User: The target is a carboxypeptidase regulatory-like domain-containing protein from Blastopirellula, and the design is a 63-residue minibinder.

Target sequence: MYALAGCSQGQAFKSSVVGKVTLDDQPVPQGSIVLIDQAGKLATSALEPDGGYSLRCSPGSYHIAIAPPPPPDPFAPKSSETKVNVVKIPSKYRDVGTSGLTIDVKEGENTFDVQLAPSPQRK

Starting design: PPKLRVLSVEILPQNKYYAVVFIAYEFDGKVRLVEPYVRKDRETIIEFSAGNETVRIRVPKLQ

How does the design sit?

Advisor: It lays three strands against the target. On the first, binder L7, S8, E10, L12 and Q14 run along target G40, L42, S45, A46 and S32. On the second, F22 covers target S32, V34, T44 and A67, while A24 meets G40 and L42. On the third, L33 touches target V34 and E35 touches A67. Binder Y18 and Y37 lie against the target's proline loop, P68 to P71. All structures here are modeled, so every binding effect is a prediction.

User: How is binding affected by Y18W?

Advisor: Positively, in the prediction. The tyrosine touches only target P70, whereas tryptophan also covers P71 and hydrogen-bonds to the backbone of P71 and P72. Its broader ring probably suits the flat proline surfaces. W18 is carried forward.

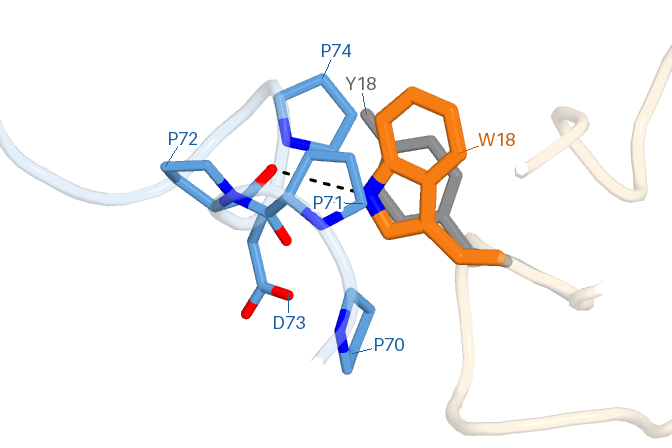
Y18W beside target P70 to P74, with the old side chain gray, the new one orange and target residues blue. Only one of the repeated predictions is pictured each time, with dashes for its possible hydrogen bonds; the discussion ignores those that don't recur across predictions.

User: Is the Y37M variant going to bind the target worse?

Advisor: Yes, it is predicted to bind worse. Y37 spans target P68 to P71 and hydrogen-bonds to the P68 backbone. Methionine, lacking both ring and hydroxyl, reaches only P70, and binder W18 loses its bond to target P71. Y37 stays.

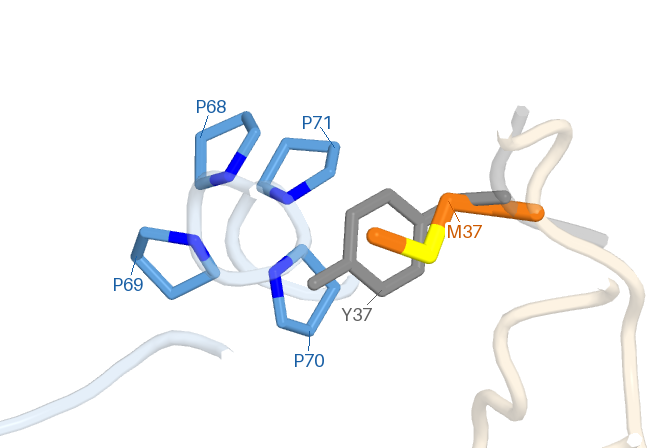
Y37M beside target P68 to P71.

User: Does F22Q/E35K outperform the best design so far?

Advisor: No, it is predicted to underperform badly. F22 normally covers target V34, T44 and A67, and E35 touches A67, but this variant cannot be placed reliably. A polar amide may suit that largely nonpolar patch poorly, though either replacement could be responsible.

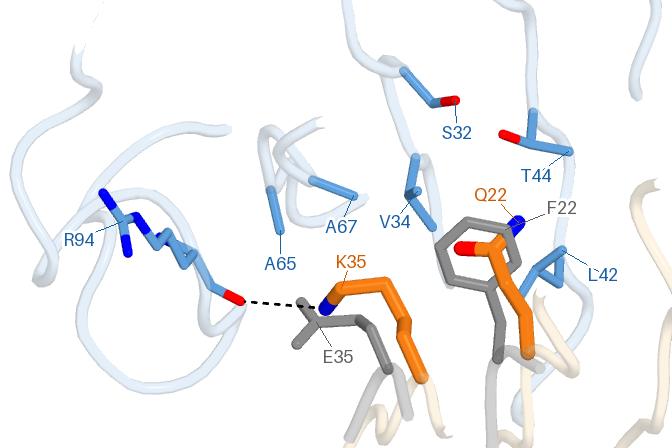
F22Q/E35K near target V34, T44, A67 and R94.

User: Does E10F compromise recognition of the target?

Advisor: Yes, predicted recognition suffers. The glutamate lies against target L42, while phenylalanine shifts to T44. A rigid, nonpolar ring may fit here less well than a flexible chain with a polar tip.

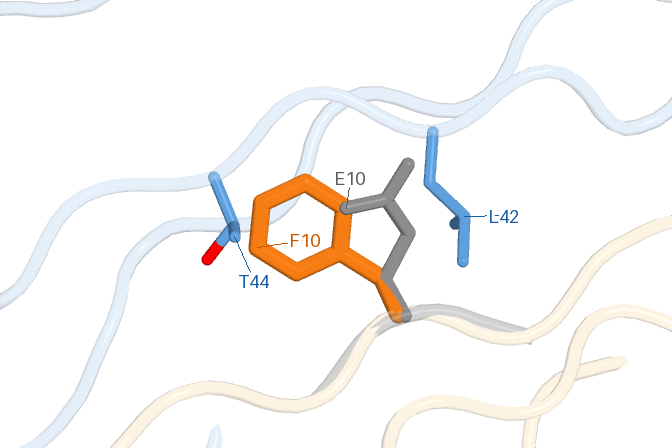
E10F beside target L42 and T44.

User: Should L7R/F22M be avoided?

Advisor: Yes, predicted binding drops sharply. L7 ordinarily rests against target G40 and F22 against V34, T44 and A67, but now no dependable arrangement emerges. The added charge, the missing ring or both could be the cause.

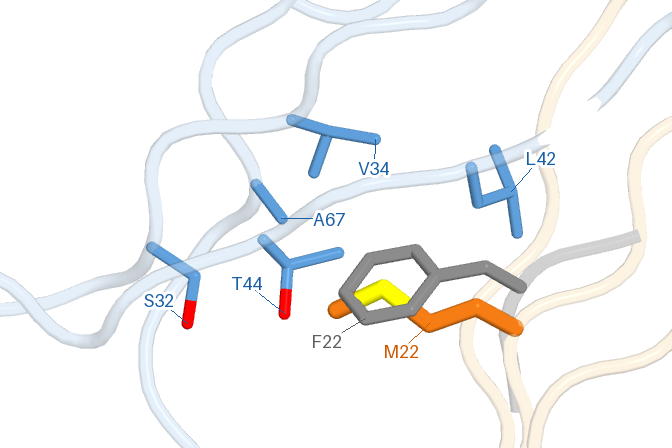
F22M near target S32, V34, T44 and A67.

User: Does Q14M reduce how well the binder holds onto the target?

Advisor: No, the predicted hold becomes firmer. Glutamine hydrogen-bonds to target S32 and touches P70. Methionine gives up the bond but nestles among G31, S32, A46 and P70, and that wider nonpolar contact seems to be worth more. M14 joins W18 in the best design so far.

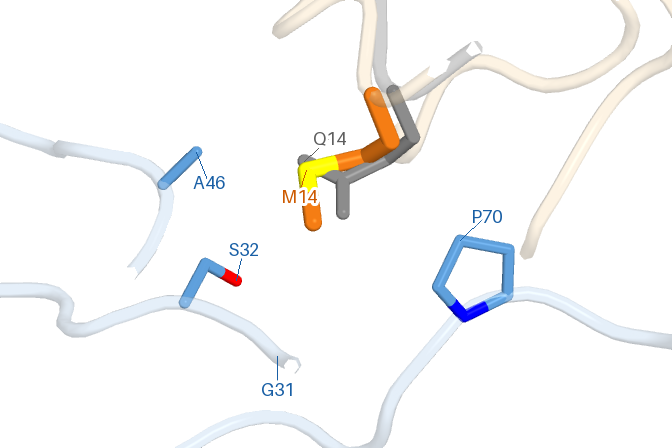
Q14M among target G31, S32, A46 and P70.

User: How is binding affected by L12F/V20D/Y37F/R39F?

Advisor: Very negatively, as modeled. Position 12 leaves target S45 and just grazes T44, while position 20 loses its faint touch on S32. F37 keeps target P70 and P71 but loses the P68 hydrogen bond, and F39 lets go of P74. Binder M14 also sheds most of its contacts. Gains elsewhere, including a salt bridge from binder R32 to target D95, do not compensate, and no single replacement can be blamed.

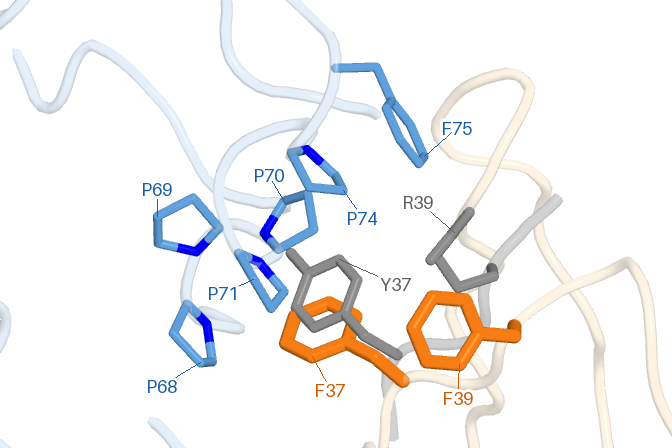
Y37F and R39F near target P68 to P71, P74 and F75.

User: Is the R39K variant going to bind worse?

Advisor: Yes, worse binding is expected. Arginine lies against target P74, whereas lysine finds no lasting partner. Binder Y17 also loses target P74 and F75, and W18 its bond to P72. Since the charge is unchanged, arginine's flat tip may be what helps.

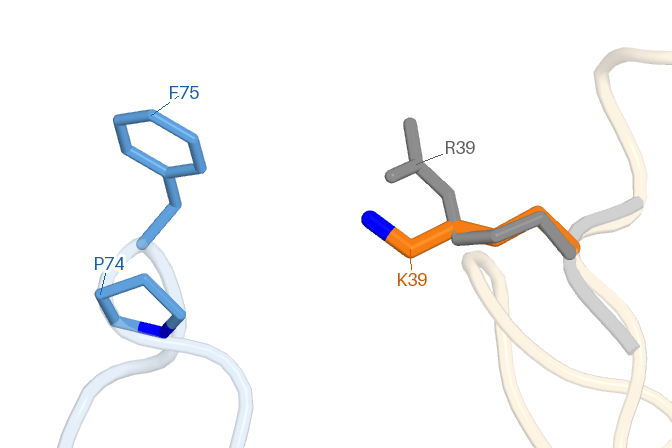
R39K near target P74 and F75.

User: Does M14I outperform the best design so far?

Advisor: No, it falls far short in the prediction. Isoleucine keeps target P70 but loses G31, S32 and A46. Binder Y17 comes away from target D73 to F75, although binder R39 gains a salt bridge to D73. Both glutamine and methionine do better, suggesting that this site needs a long, flexible side chain.

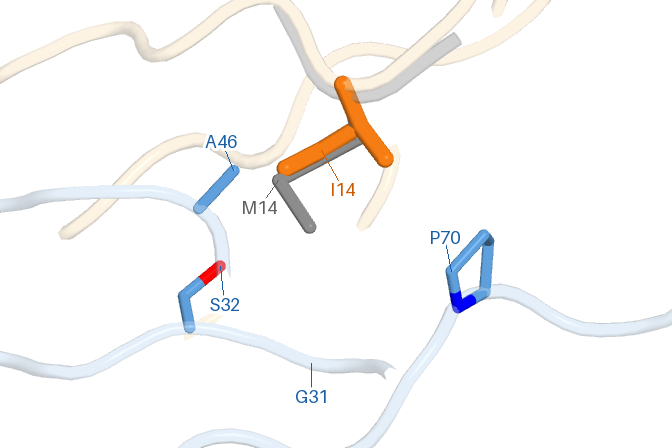
M14I beside target G31, S32, A46 and P70.

User: Does S8D compromise recognition?

Advisor: No, predicted recognition is about the same. Serine hydrogen-bonds to the backbone of target G40, while aspartate bonds to the backbone of L42 and touches K41 and L42. It looks like an even trade, and S8 stays.

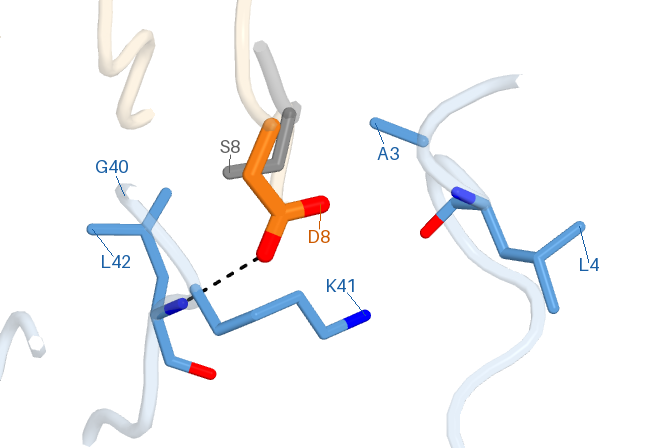
S8D beside target G40, K41 and L42.

User: Should E35R/K61R be avoided?

Advisor: No, the pair boosts predicted binding. E35 touches only target A67, but arginine extends to P68 and hydrogen-bonds to the R94 backbone. Binder S8 also picks up target L42. Position 61, in a loop, has no consistent contact either way. That points toward R35, although the pair is not separated. Both are carried forward.

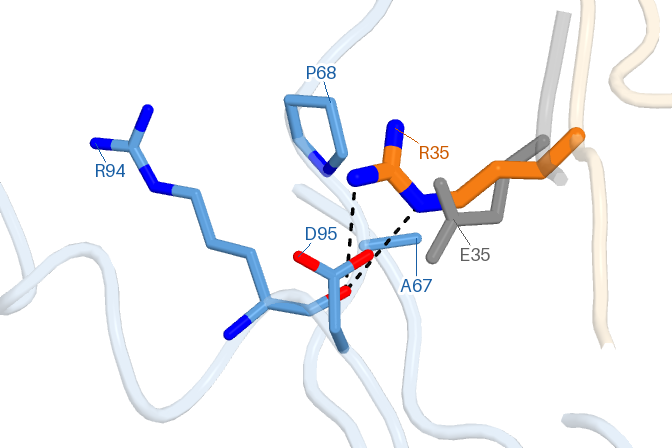
E35R near target A67, P68, R94 and D95.

User: Does E53Q reduce the binder's hold?

Advisor: No, the modeled hold is essentially unaffected. Neither side chain engages the target, so removing the charge probably matters little. Binder W18 gains a contact with target P74, to no evident benefit, and E53 stays.

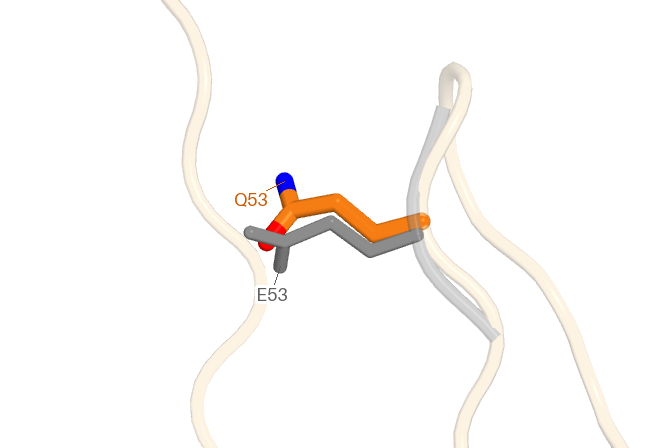
E53Q, with no target residue close enough to be drawn.

User: How is binding affected by A24K?

Advisor: Very negatively, according to the prediction. Alanine fits against target G40 and L42, and with lysine the binder has no convincing placement. There is probably too little room for a long, charged side chain.

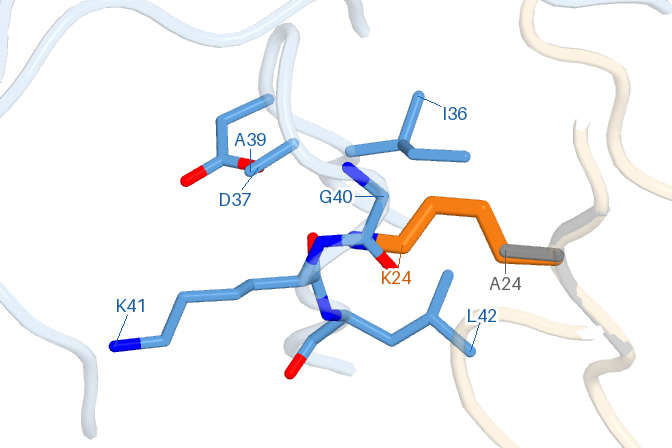
A24K laid onto the earlier design's pose, near target I36, G40 and L42.

User: Is the S8L variant going to bind worse?

Advisor: Yes, it is expected to bind much worse. Serine bonds to the target G40 backbone and touches L42, but leucine leaves the binding arrangement uncertain. Since aspartate is tolerated, the position seems to need a small, polar side chain that can bond to backbone.

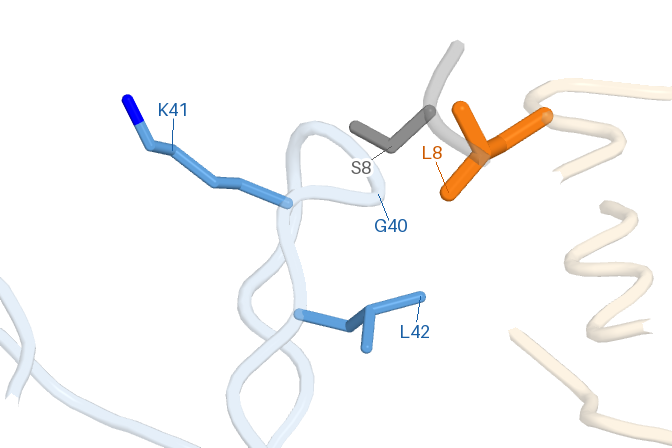
S8L near target G40, K41 and L42.

User: Does L12I/R35L outperform the best design so far?

Advisor: No, it underperforms by a wide predicted margin. I12 loses the leucine's contact with target S45. L35 keeps target A67 but loses P68 and the bond to R94. Binder S8 and M14 also slip from target L42 and S32, respectively. Both replacements remove contacts, so either may contribute.

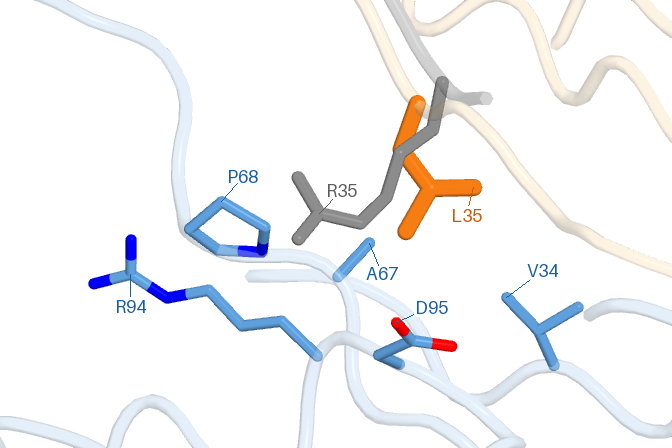
R35L near target A67, P68 and R94.

User: Does R32K/P36F/V55A/Q63N compromise recognition?

Advisor: No, predicted recognition improves. Position 32 only brushes target I36 before and after, and the others make no lasting contact. Binder L33 gains target L42, while Y17 loses target P74 and F75 and W18 its bond to P72. These contacts do not explain the gain. Removing a proline from the binder's third strand might steady the sheet, but that is conjecture. All four are carried forward.

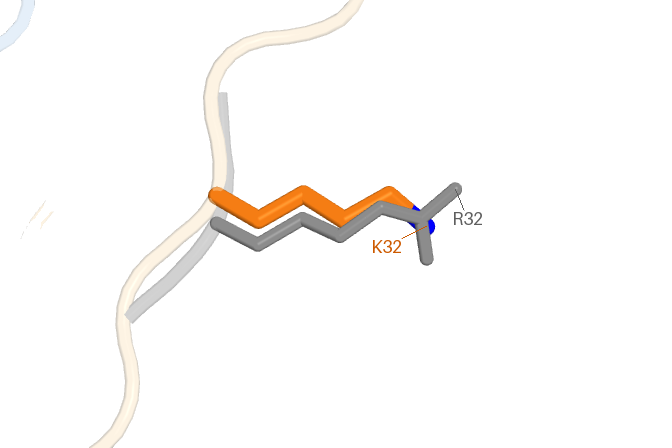
R32K, with no target residue close enough to be drawn.

User: Should A24Q/R35Q be avoided?

Advisor: Yes, predicted binding falls steeply. A24 normally fits against target G40 and L42, and R35 reaches A67, P68 and R94, but this variant has no trustworthy placement. Crowding at position 24 would agree with the A24K step, though losing the arginine may also matter.

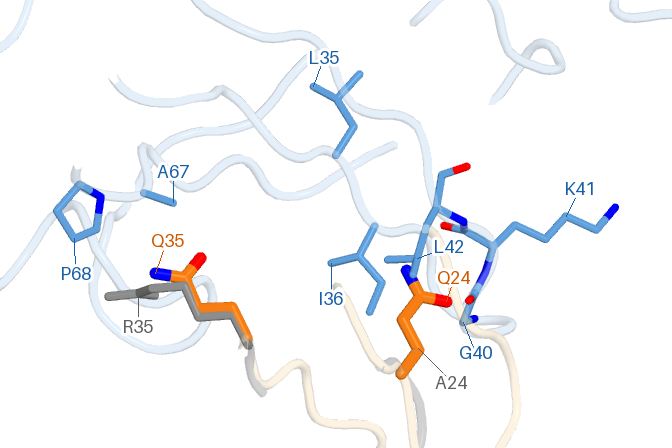
A24Q/R35Q laid onto the earlier design's pose, near target G40, L42, A67 and P68.

User: Does E10M/W18F/F22S/L33Y reduce the binder's hold?

Advisor: Yes, the predicted hold is greatly reduced, and no clear binding arrangement remains. In the best design so far, E10 hydrogen-bonds to target T44 and W18 to P71. F22 covers target V34, T44 and A67, and L33 meets V34, I36, L42 and V96. The replacements alter polar and nonpolar contacts together, so their effects cannot be told apart.

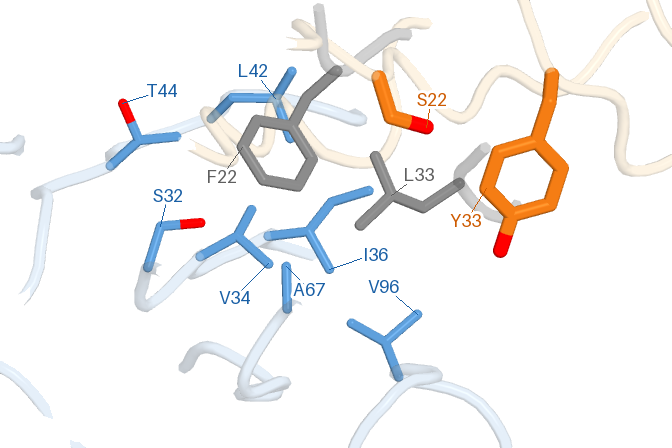
L33Y and F22S laid onto the earlier design's pose, near target V34, I36, L42, T44 and V96.

User: How is binding affected by L12N?

Advisor: Very negatively, as computed. Leucine touches target S45, while asparagine touches S45 and A46 and hydrogen-bonds to T44. Binder Y17, W18 and F22 gain contacts too, but M14 loses target S32 and A46, and W18 no longer rests against P71. Disturbing those residues may outweigh the gains, though the contacts do not fully explain so large a drop.

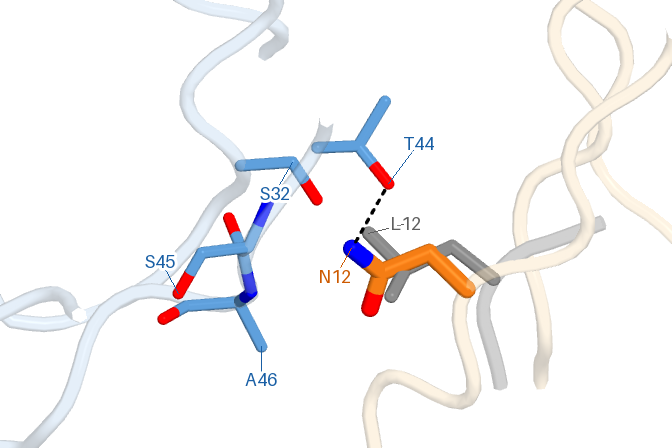
L12N near target S32, T44, S45 and A46.

User: Which design comes out best overall?

Advisor: The one carrying Q14M/Y18W/R32K/E35R/P36F/V55A/K61R/Q63N. It is predicted to bind far better than the starting design, and its interface is modeled with confidence.

Final design: PPKLRVLSVEILPMNKYWAVVFIAYEFDGKVKLVRFYVRKDRETIIEFSAGNETARIRVPRLN

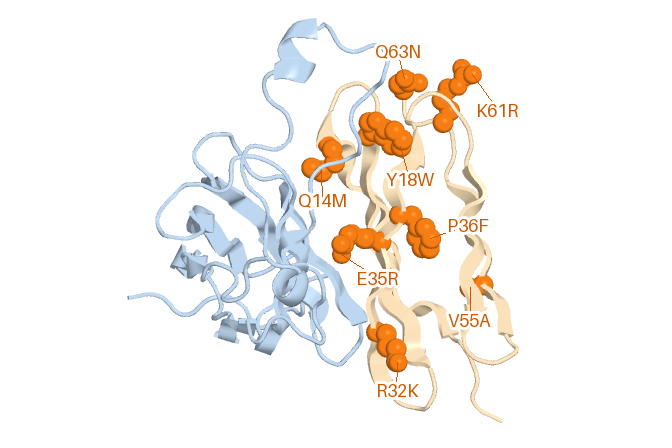
The whole final complex, with the target pale blue, the binder pale orange and side chains that differ from the start as orange spheres.

User: What does this target want from a binder?

Advisor: The predictions favor aromatic rings against the target's proline loop, with binder W18 and Y37 both covering prolines and hydrogen-bonding to backbone. They favor long, flexible M14 among target G31, S32, A46 and P70. Binder F22 and L33 cover the largely nonpolar patch around target V34, and R35 reaches the R94 backbone, though the evidence for these three comes only from combined replacements.

Along target G40 to S45, the predictions favor a small A24, serine or aspartate at binder position 8, glutamate at 10 and leucine at 12. Arginine fares better than lysine at binder position 39.

They argue against long side chains at 24, leucine at 8, phenylalanine at 10, asparagine at 12, isoleucine at 14 and methionine at 37. Every variant lacking F22 also fares badly, always alongside other replacements. An added hydrogen bond is no guarantee of better predicted binding, especially when neighboring residues lose their fit.